Engineer: The binder covers a face of beta strands and neighboring loops on the target, a CopC domain-containing protein from Ralstonia.

The target sequence is MLSTFRIAQACVAVGAALTTSLALAHPKLLSANPADKSVGPAPAQIALHFSEKLVAQFCDATLIMNAASGSTNVAAKVATSSDGRTLTVSPTQPLAPGAYRVDWHVVAADTHRVTGNLTFQVK

The starting design, a minibinder of 86 residues, is NQLQQRFAAEDRALRQKYEAAGKGLIQFYLRAMDEARREGGDSPEARARVAELKQAEPETMRSVRAELAERMRELQAQHAREAAQQ

Predicted complex (target, then binder):
């Protein structure tokens, strides 16, 4: 008596590539402290929270004080947080009362560069 | 005079900062493309990623140049105010 075994070939169809574009979401500013257009006490640190991890060496910000006499850059240290999603701006001296603007740019790990600003007032 | 010399030095420093950032970003794009090829070889996904990076680089460079232009305008306005106070 002869026994025969058939070996079934498993055809793994490497799936039809789904045409879902990995349309890269540009990094978005999710929140800031102080909040945009807020009025409050002088912050020791301005924190900008983003939707994606940042490439620290290509991120920066400029802190500007607006006065009747004109705008002046304010000395500050700029860094990224340990989780890589927060850009921090730390004035080197306490901020005087007045109107301020932070002009920022970031580069996310997906390589997109985004710019924006944040305004706040110190009372 | 010393004021004009300081203004020129500040102009040079600002331009140099943005030139260095631009060169660093070009190298960053080159490394990202190399990494995509290393991780994915000649796969369609790797080729698409490299194409995305090639398209993104000039947009980023335009953004850097636009920001430099804005910072230069602000610096020139500051210099004009300081000169008027002399």

What does that surface offer?

Analyst: Every structure and outcome here is computed, with no experimental check. The binder's first helix lies against the target's Val55, Phe58 and Thr111. Its second helix crosses a more polar stretch of the target, including Arg101, Asp103, His105 and Arg113.

Engineer: What happens with lysine in place of Ala32 in the binder?

Analyst: The calculation favors it, and this mutant becomes the best design so far. Alanine, on the first helix, only grazes the target's Thr111, while lysine also brushes Ala109. Its longer reach may help, though such light contacts explain little.

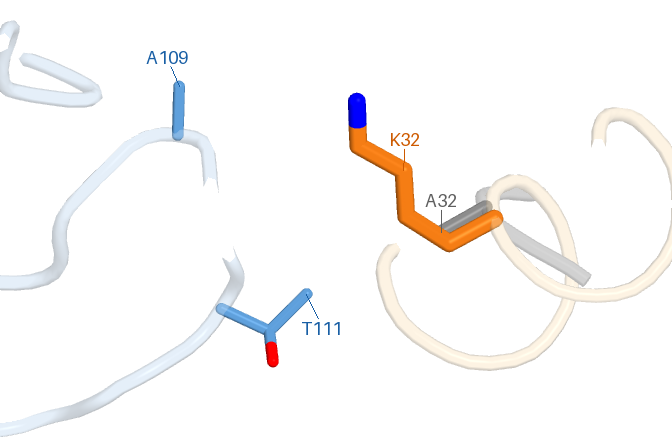
Lysine in place of Ala32 near target Ala109 and Thr111, with the old side chain gray, the new one orange and target residues blue. Each close-up shows one of several predicted models, with close polar atoms joined by dashes; the text goes by what most predictions agree on, which may be fewer bonds.

Engineer: With Lys32 kept, what about asparagine in place of Lys17?

Analyst: That is predicted to diminish binding sharply. Lys17, on the first helix, forms a salt bridge with the target's Asp60, and the mutant has no reliable placement. Asparagine is probably too short to reach, and it lacks the charge.

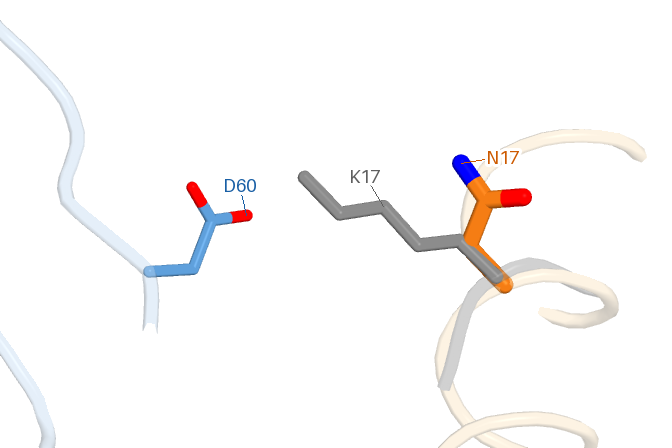
Asparagine in place of Lys17, overlaid on the earlier pose, with target Asp60.

Engineer: And lysine in place of Arg71?

Analyst: The modelled interaction is essentially unchanged, so arginine stays. On the second helix, either residue rests against the target's Asp103 and forms a salt bridge with it, though lysine also sits near the target's positive Arg101.

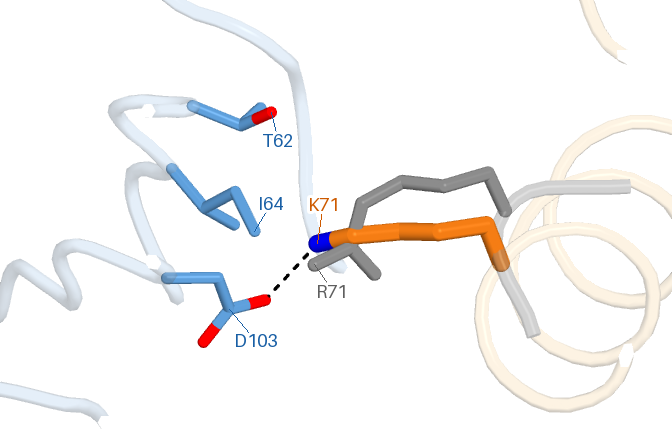
Lysine in place of Arg71, with target Thr62, Ile64 and Asp103.

Engineer: How does methionine in place of Phe28 fare?

Analyst: It is strongly disfavored by the calculation. The ring of Phe28, on the first helix, nestles against the target's Val55, Phe58 and Thr111, whereas the mutant cannot be placed with confidence. Methionine is hydrophobic too, but its flexible chain may be a poor substitute for a flat ring.

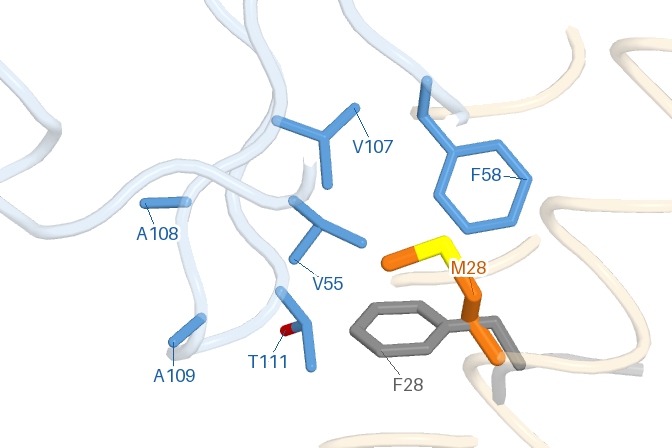
Methionine in place of Phe28, overlaid on the earlier pose, with target residues including Val55, Phe58 and Thr111.

Engineer: What about leucine in place of Phe28?

Analyst: The modelled interaction gets much weaker, and no dependable arrangement emerges. Leucine is smaller and branched, so it presumably cannot cover the same patch.

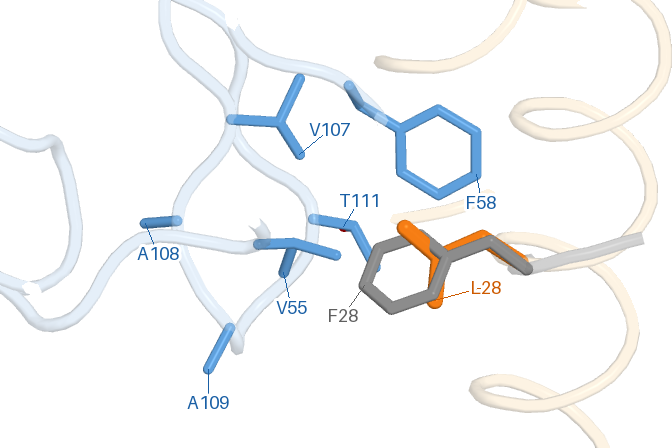
Leucine in place of Phe28, with target residues including Val55, Phe58 and Thr111.

Engineer: On the second helix, what does isoleucine in place of Thr60 do?

Analyst: It is expected to hurt badly. Thr60 lies against the target's Arg113, and with isoleucine the binder's position becomes uncertain. Both side chains branch near the backbone, so the added bulk or the lost hydroxyl may be responsible.

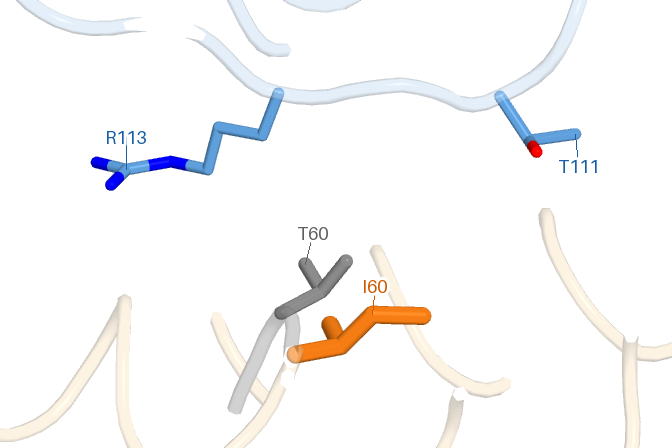
Isoleucine in place of Thr60, overlaid on the earlier pose, with target Thr111 and Arg113.

Engineer: And valine in place of Glu67?

Analyst: Predicted binding falls steeply. From the second helix, Glu67 touches and hydrogen bonds to the target's His105 and forms a salt bridge with Arg113. Valine can supply neither polar interaction, which likely explains why the mutant finds no convincing fit.

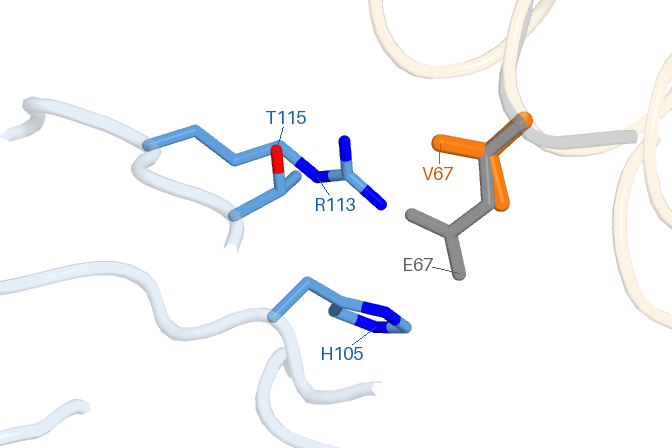
Valine in place of Glu67, overlaid on the earlier pose, with target His105, Arg113 and Thr115.

Engineer: What comes of lysine in place of Thr60?

Analyst: The calculation heavily disfavors it and gives no trustworthy complex. A long, positive side chain would replace a compact, neutral one beside the target's Arg113, so crowding and repulsion are both plausible.

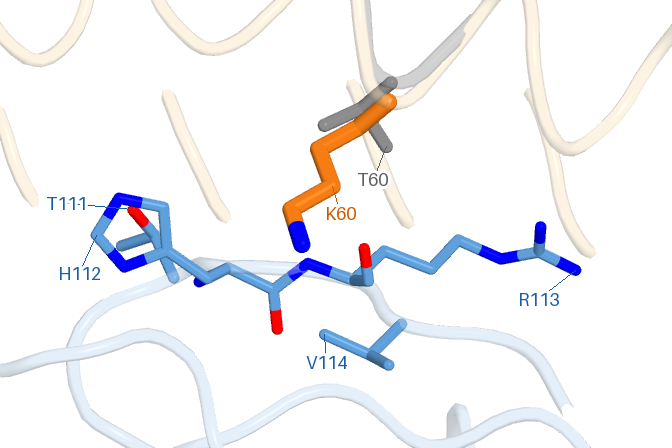
Lysine in place of Thr60, overlaid on the earlier pose, with target Thr111, His112, Arg113 and Val114.

Engineer: How about isoleucine in place of Ala56?

Analyst: This is predicted to boost binding greatly, and it joins Lys32 in the best design so far. Ala56, on the second helix, makes no consistent contact, whereas isoleucine reaches the target's His112. The larger hydrophobic side chain appears to fill unused space, outweighing a lost contact between the binder's Leu25 and the target's Val107.

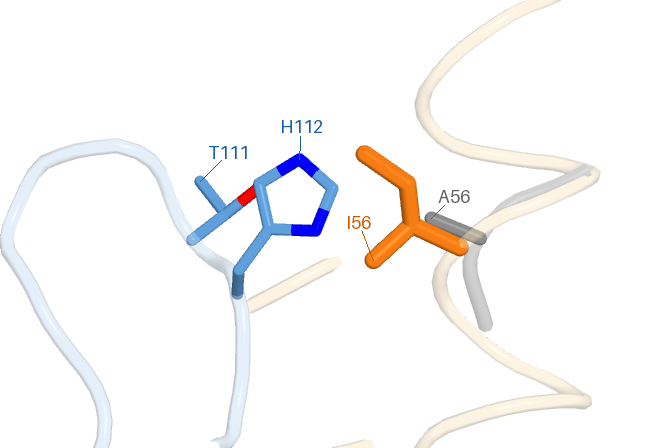
Isoleucine in place of Ala56, with target Thr111 and His112.

Engineer: On that background, what about asparagine in place of Phe28?

Analyst: It is expected to hurt severely, leaving no clear binding position. A small polar amide seems ill suited to the target's nonpolar Val55 and Phe58. Together with methionine and leucine, it suggests that the ring's size and shape matter.

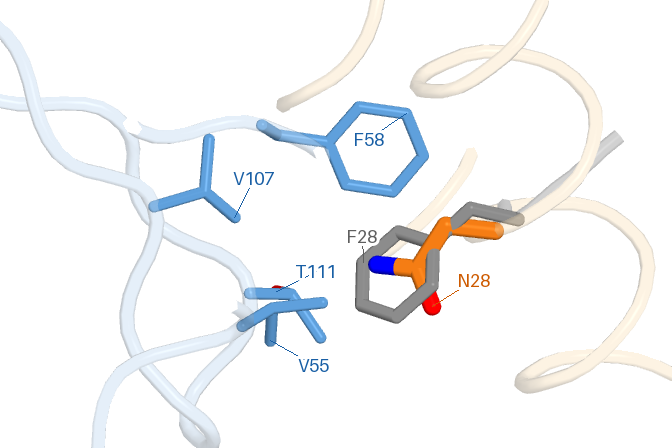
Asparagine in place of Phe28, overlaid on the earlier pose, with target Val55, Phe58, Val107 and Thr111.

Engineer: And histidine in place of Gln78?

Analyst: Predicted binding stays about level, and the mutation is not kept. Gln78, on the second helix, only skims the target's Asn73, and histidine has no lasting contact, so little seems to be at stake.

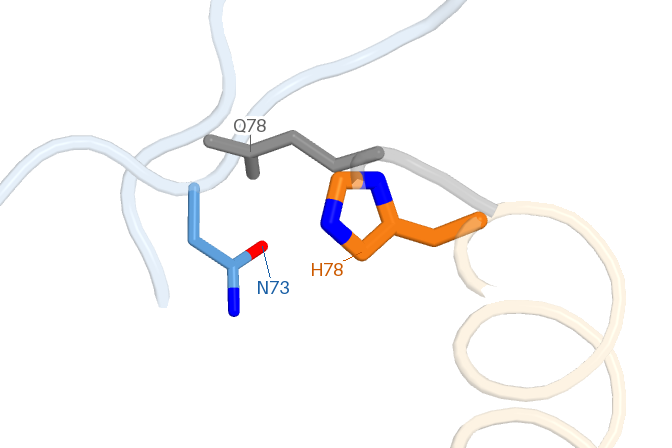
Histidine in place of Gln78, with target Asn73.

Engineer: What does glutamate in place of Arg71 do?

Analyst: It is predicted to weaken binding. The salt bridge to the target's Asp103 disappears, and glutamate, probably repelled by that aspartate, finds no steady partner. The binder also loses the Lys17 salt bridge to target Asp60 and the Arg81 hydrogen bond to target Ser71, although its Glu70 is no longer close to Asp103.

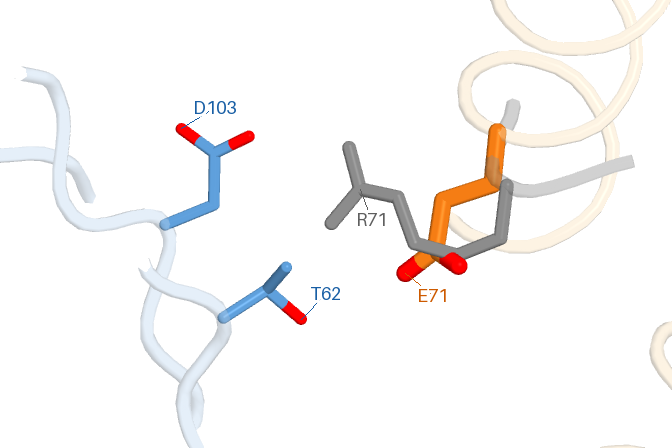
Glutamate in place of Arg71, with target Thr62 and Asp103.

Engineer: How does isoleucine in place of Val64 fare?

Analyst: The modelled interaction gets weaker. Both residues lean from the second helix onto the target's Arg113, and the binder's Leu25 regains contact with target Val107. The contacts do not account for the decline.

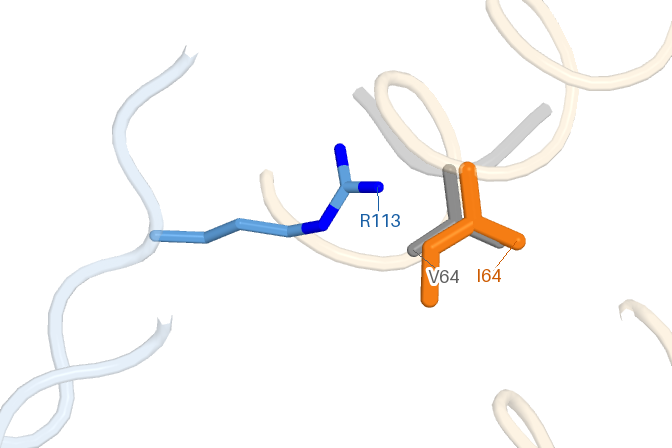
Isoleucine in place of Val64, with target Arg113.

Engineer: And asparagine in place of Arg49?

Analyst: The calculation disfavors it by a wide margin, with no settled placement. Arg49, on the second helix, hydrogen bonds to the backbone of the target's Asp110 in the starting design, but only grazes Asp110 and Thr111 in the best design so far. Its charge may matter near that aspartate, though these contacts hardly explain so large a loss.

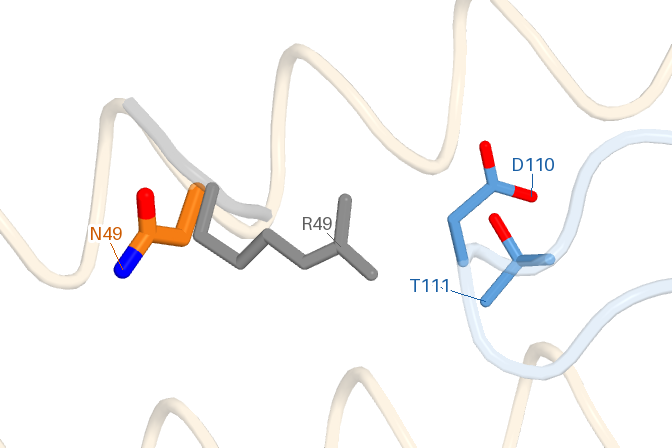
Asparagine in place of Arg49, overlaid on the earlier pose, with target Asp110 and Thr111.

Engineer: What about glutamate in place of Ser63?

Analyst: That is predicted to diminish binding. On the second helix, serine's hydrogen bond to the target's Arg113 becomes a salt bridge. The binder's Phe28 also gains contact with target Val107, and its Arg49 bonds to the backbone of target Asp110. These apparent gains leave the result unexplained, though the site may prefer a small residue.

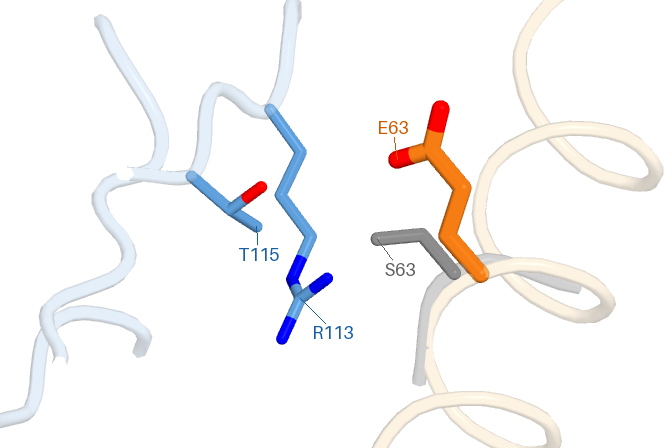
Glutamate in place of Ser63, with target Arg113 and Thr115.

Engineer: And tyrosine in place of Ser63?

Analyst: The modelled interaction gets far weaker, and the binder has no credible position. A bulky ring may not fit where serine bonds to the target's Arg113, again suggesting a size limit.

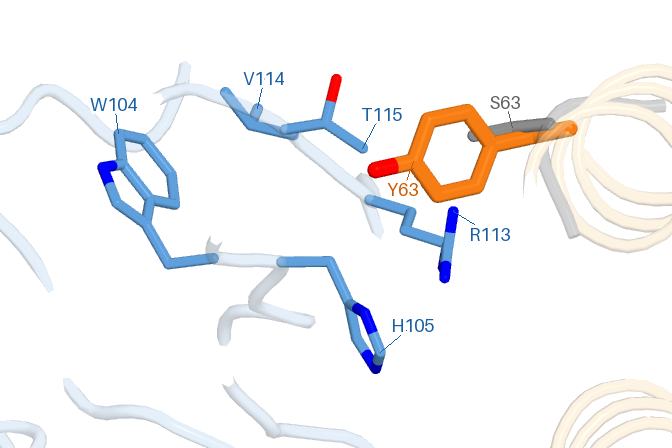
Tyrosine in place of Ser63, overlaid on the earlier pose, with target residues including His105, Arg113 and Thr115.

Engineer: What happens with tyrosine in place of Thr60?

Analyst: It is predicted to weaken binding drastically, and no reliable complex remains. Isoleucine, lysine and tyrosine differ in chemistry but are all larger than threonine, which points to limited room against the target's Arg113.

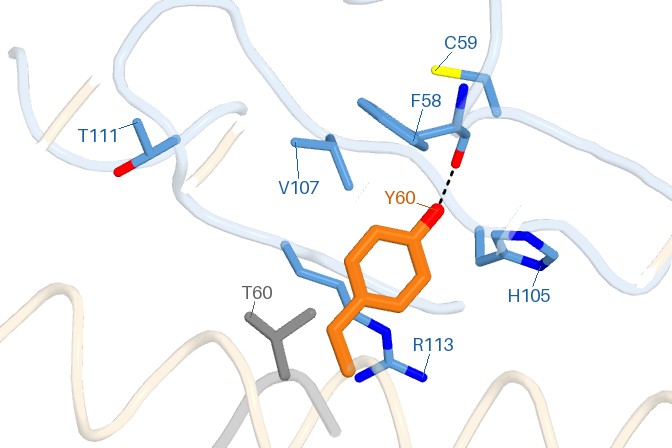
Tyrosine in place of Thr60, with target residues including Phe58, His105, Val107 and Arg113.

Engineer: How about histidine in place of Arg81?

Analyst: The calculation is about neutral, so arginine stays. Near the end of the second helix, Arg81 touches the target's Gly70 and hydrogen bonds to the backbone of Ser71. Histidine bonds to the backbone of the target's Ser69 instead, perhaps an even trade.

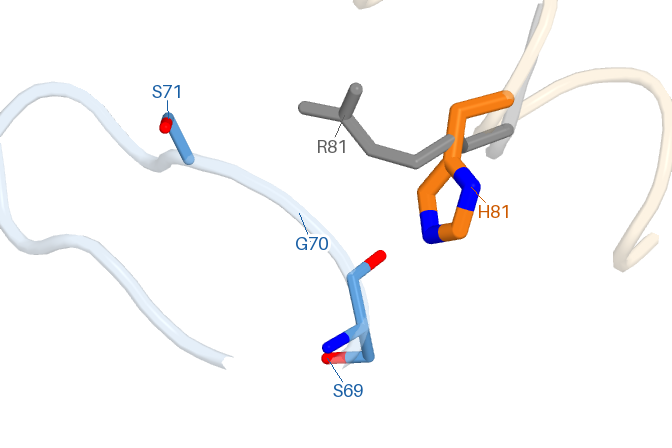
Histidine in place of Arg81, with target Ser69, Gly70 and Ser71.

Engineer: What does lysine in place of Arg71 do with Ile56 present?

Analyst: Here it is predicted to strengthen binding, and it is kept. Lysine preserves the salt bridge to the target's Asp103, remains near Arg101 and adds a hydrogen bond to Thr62. The binder's Glu70 also no longer sits close to the like-charged Asp103. Either change may help, and since the same mutation is neutral without Ile56, its value seems to depend on the background.

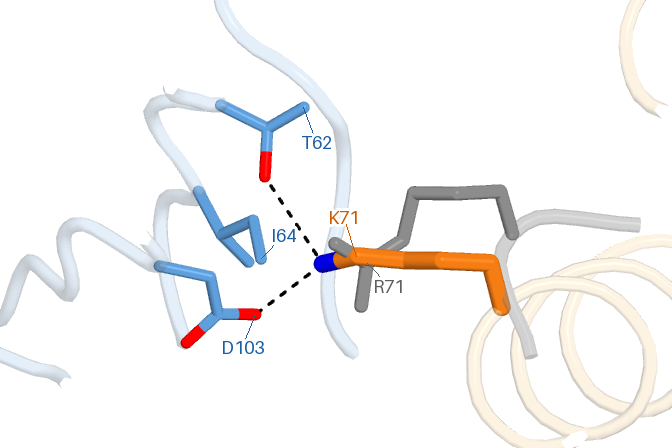
Lysine in place of Arg71, with target Thr62, Ile64 and Asp103.

Engineer: Which design ranks highest overall?

Analyst: The one carrying Lys32, Ile56 and Lys71. The calculation favors it far above the start and predicts its interface with confidence.

Its sequence is NQLQQRFAAEDRALRQKYEAAGKGLIQFYLRKMDEARREGGDSPEARARVAELKQIEPETMRSVRAELAEKMRELQAQHAREAAQQ

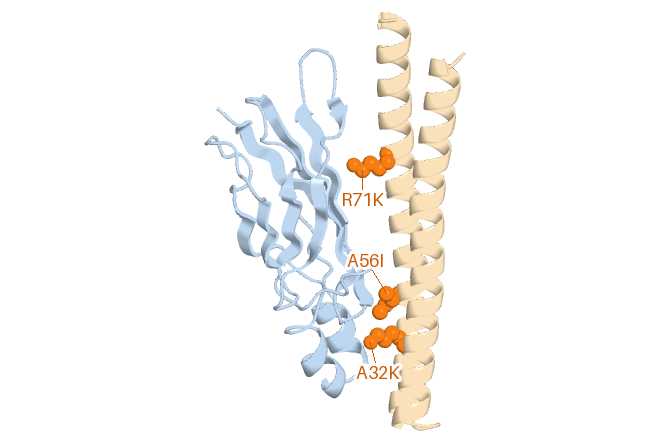
The whole final complex, with the target pale blue, the binder pale orange and the side chains that differ from the start as orange spheres.

Engineer: So what does this target want from a binder?

Analyst: The predictions favor an aromatic ring at binder position 28 against the target's Val55, Phe58 and Thr111, a sizeable hydrophobic residue at 56 against His112, and lysine at 32 beside Thr111. Around the target's Arg113, they favor the binder's compact Thr60, Ser63 and Val64, with Glu67 supplying the opposite charge. They also prefer positive residues at binder positions 17, 49 and 71, near the target's Asp60, Asp110 and Asp103 respectively, while 78 and 81 tolerate histidine.

Replacing the ring, removing those charges or enlarging the compact residues is expected to hurt, even when the larger residue adds a salt bridge.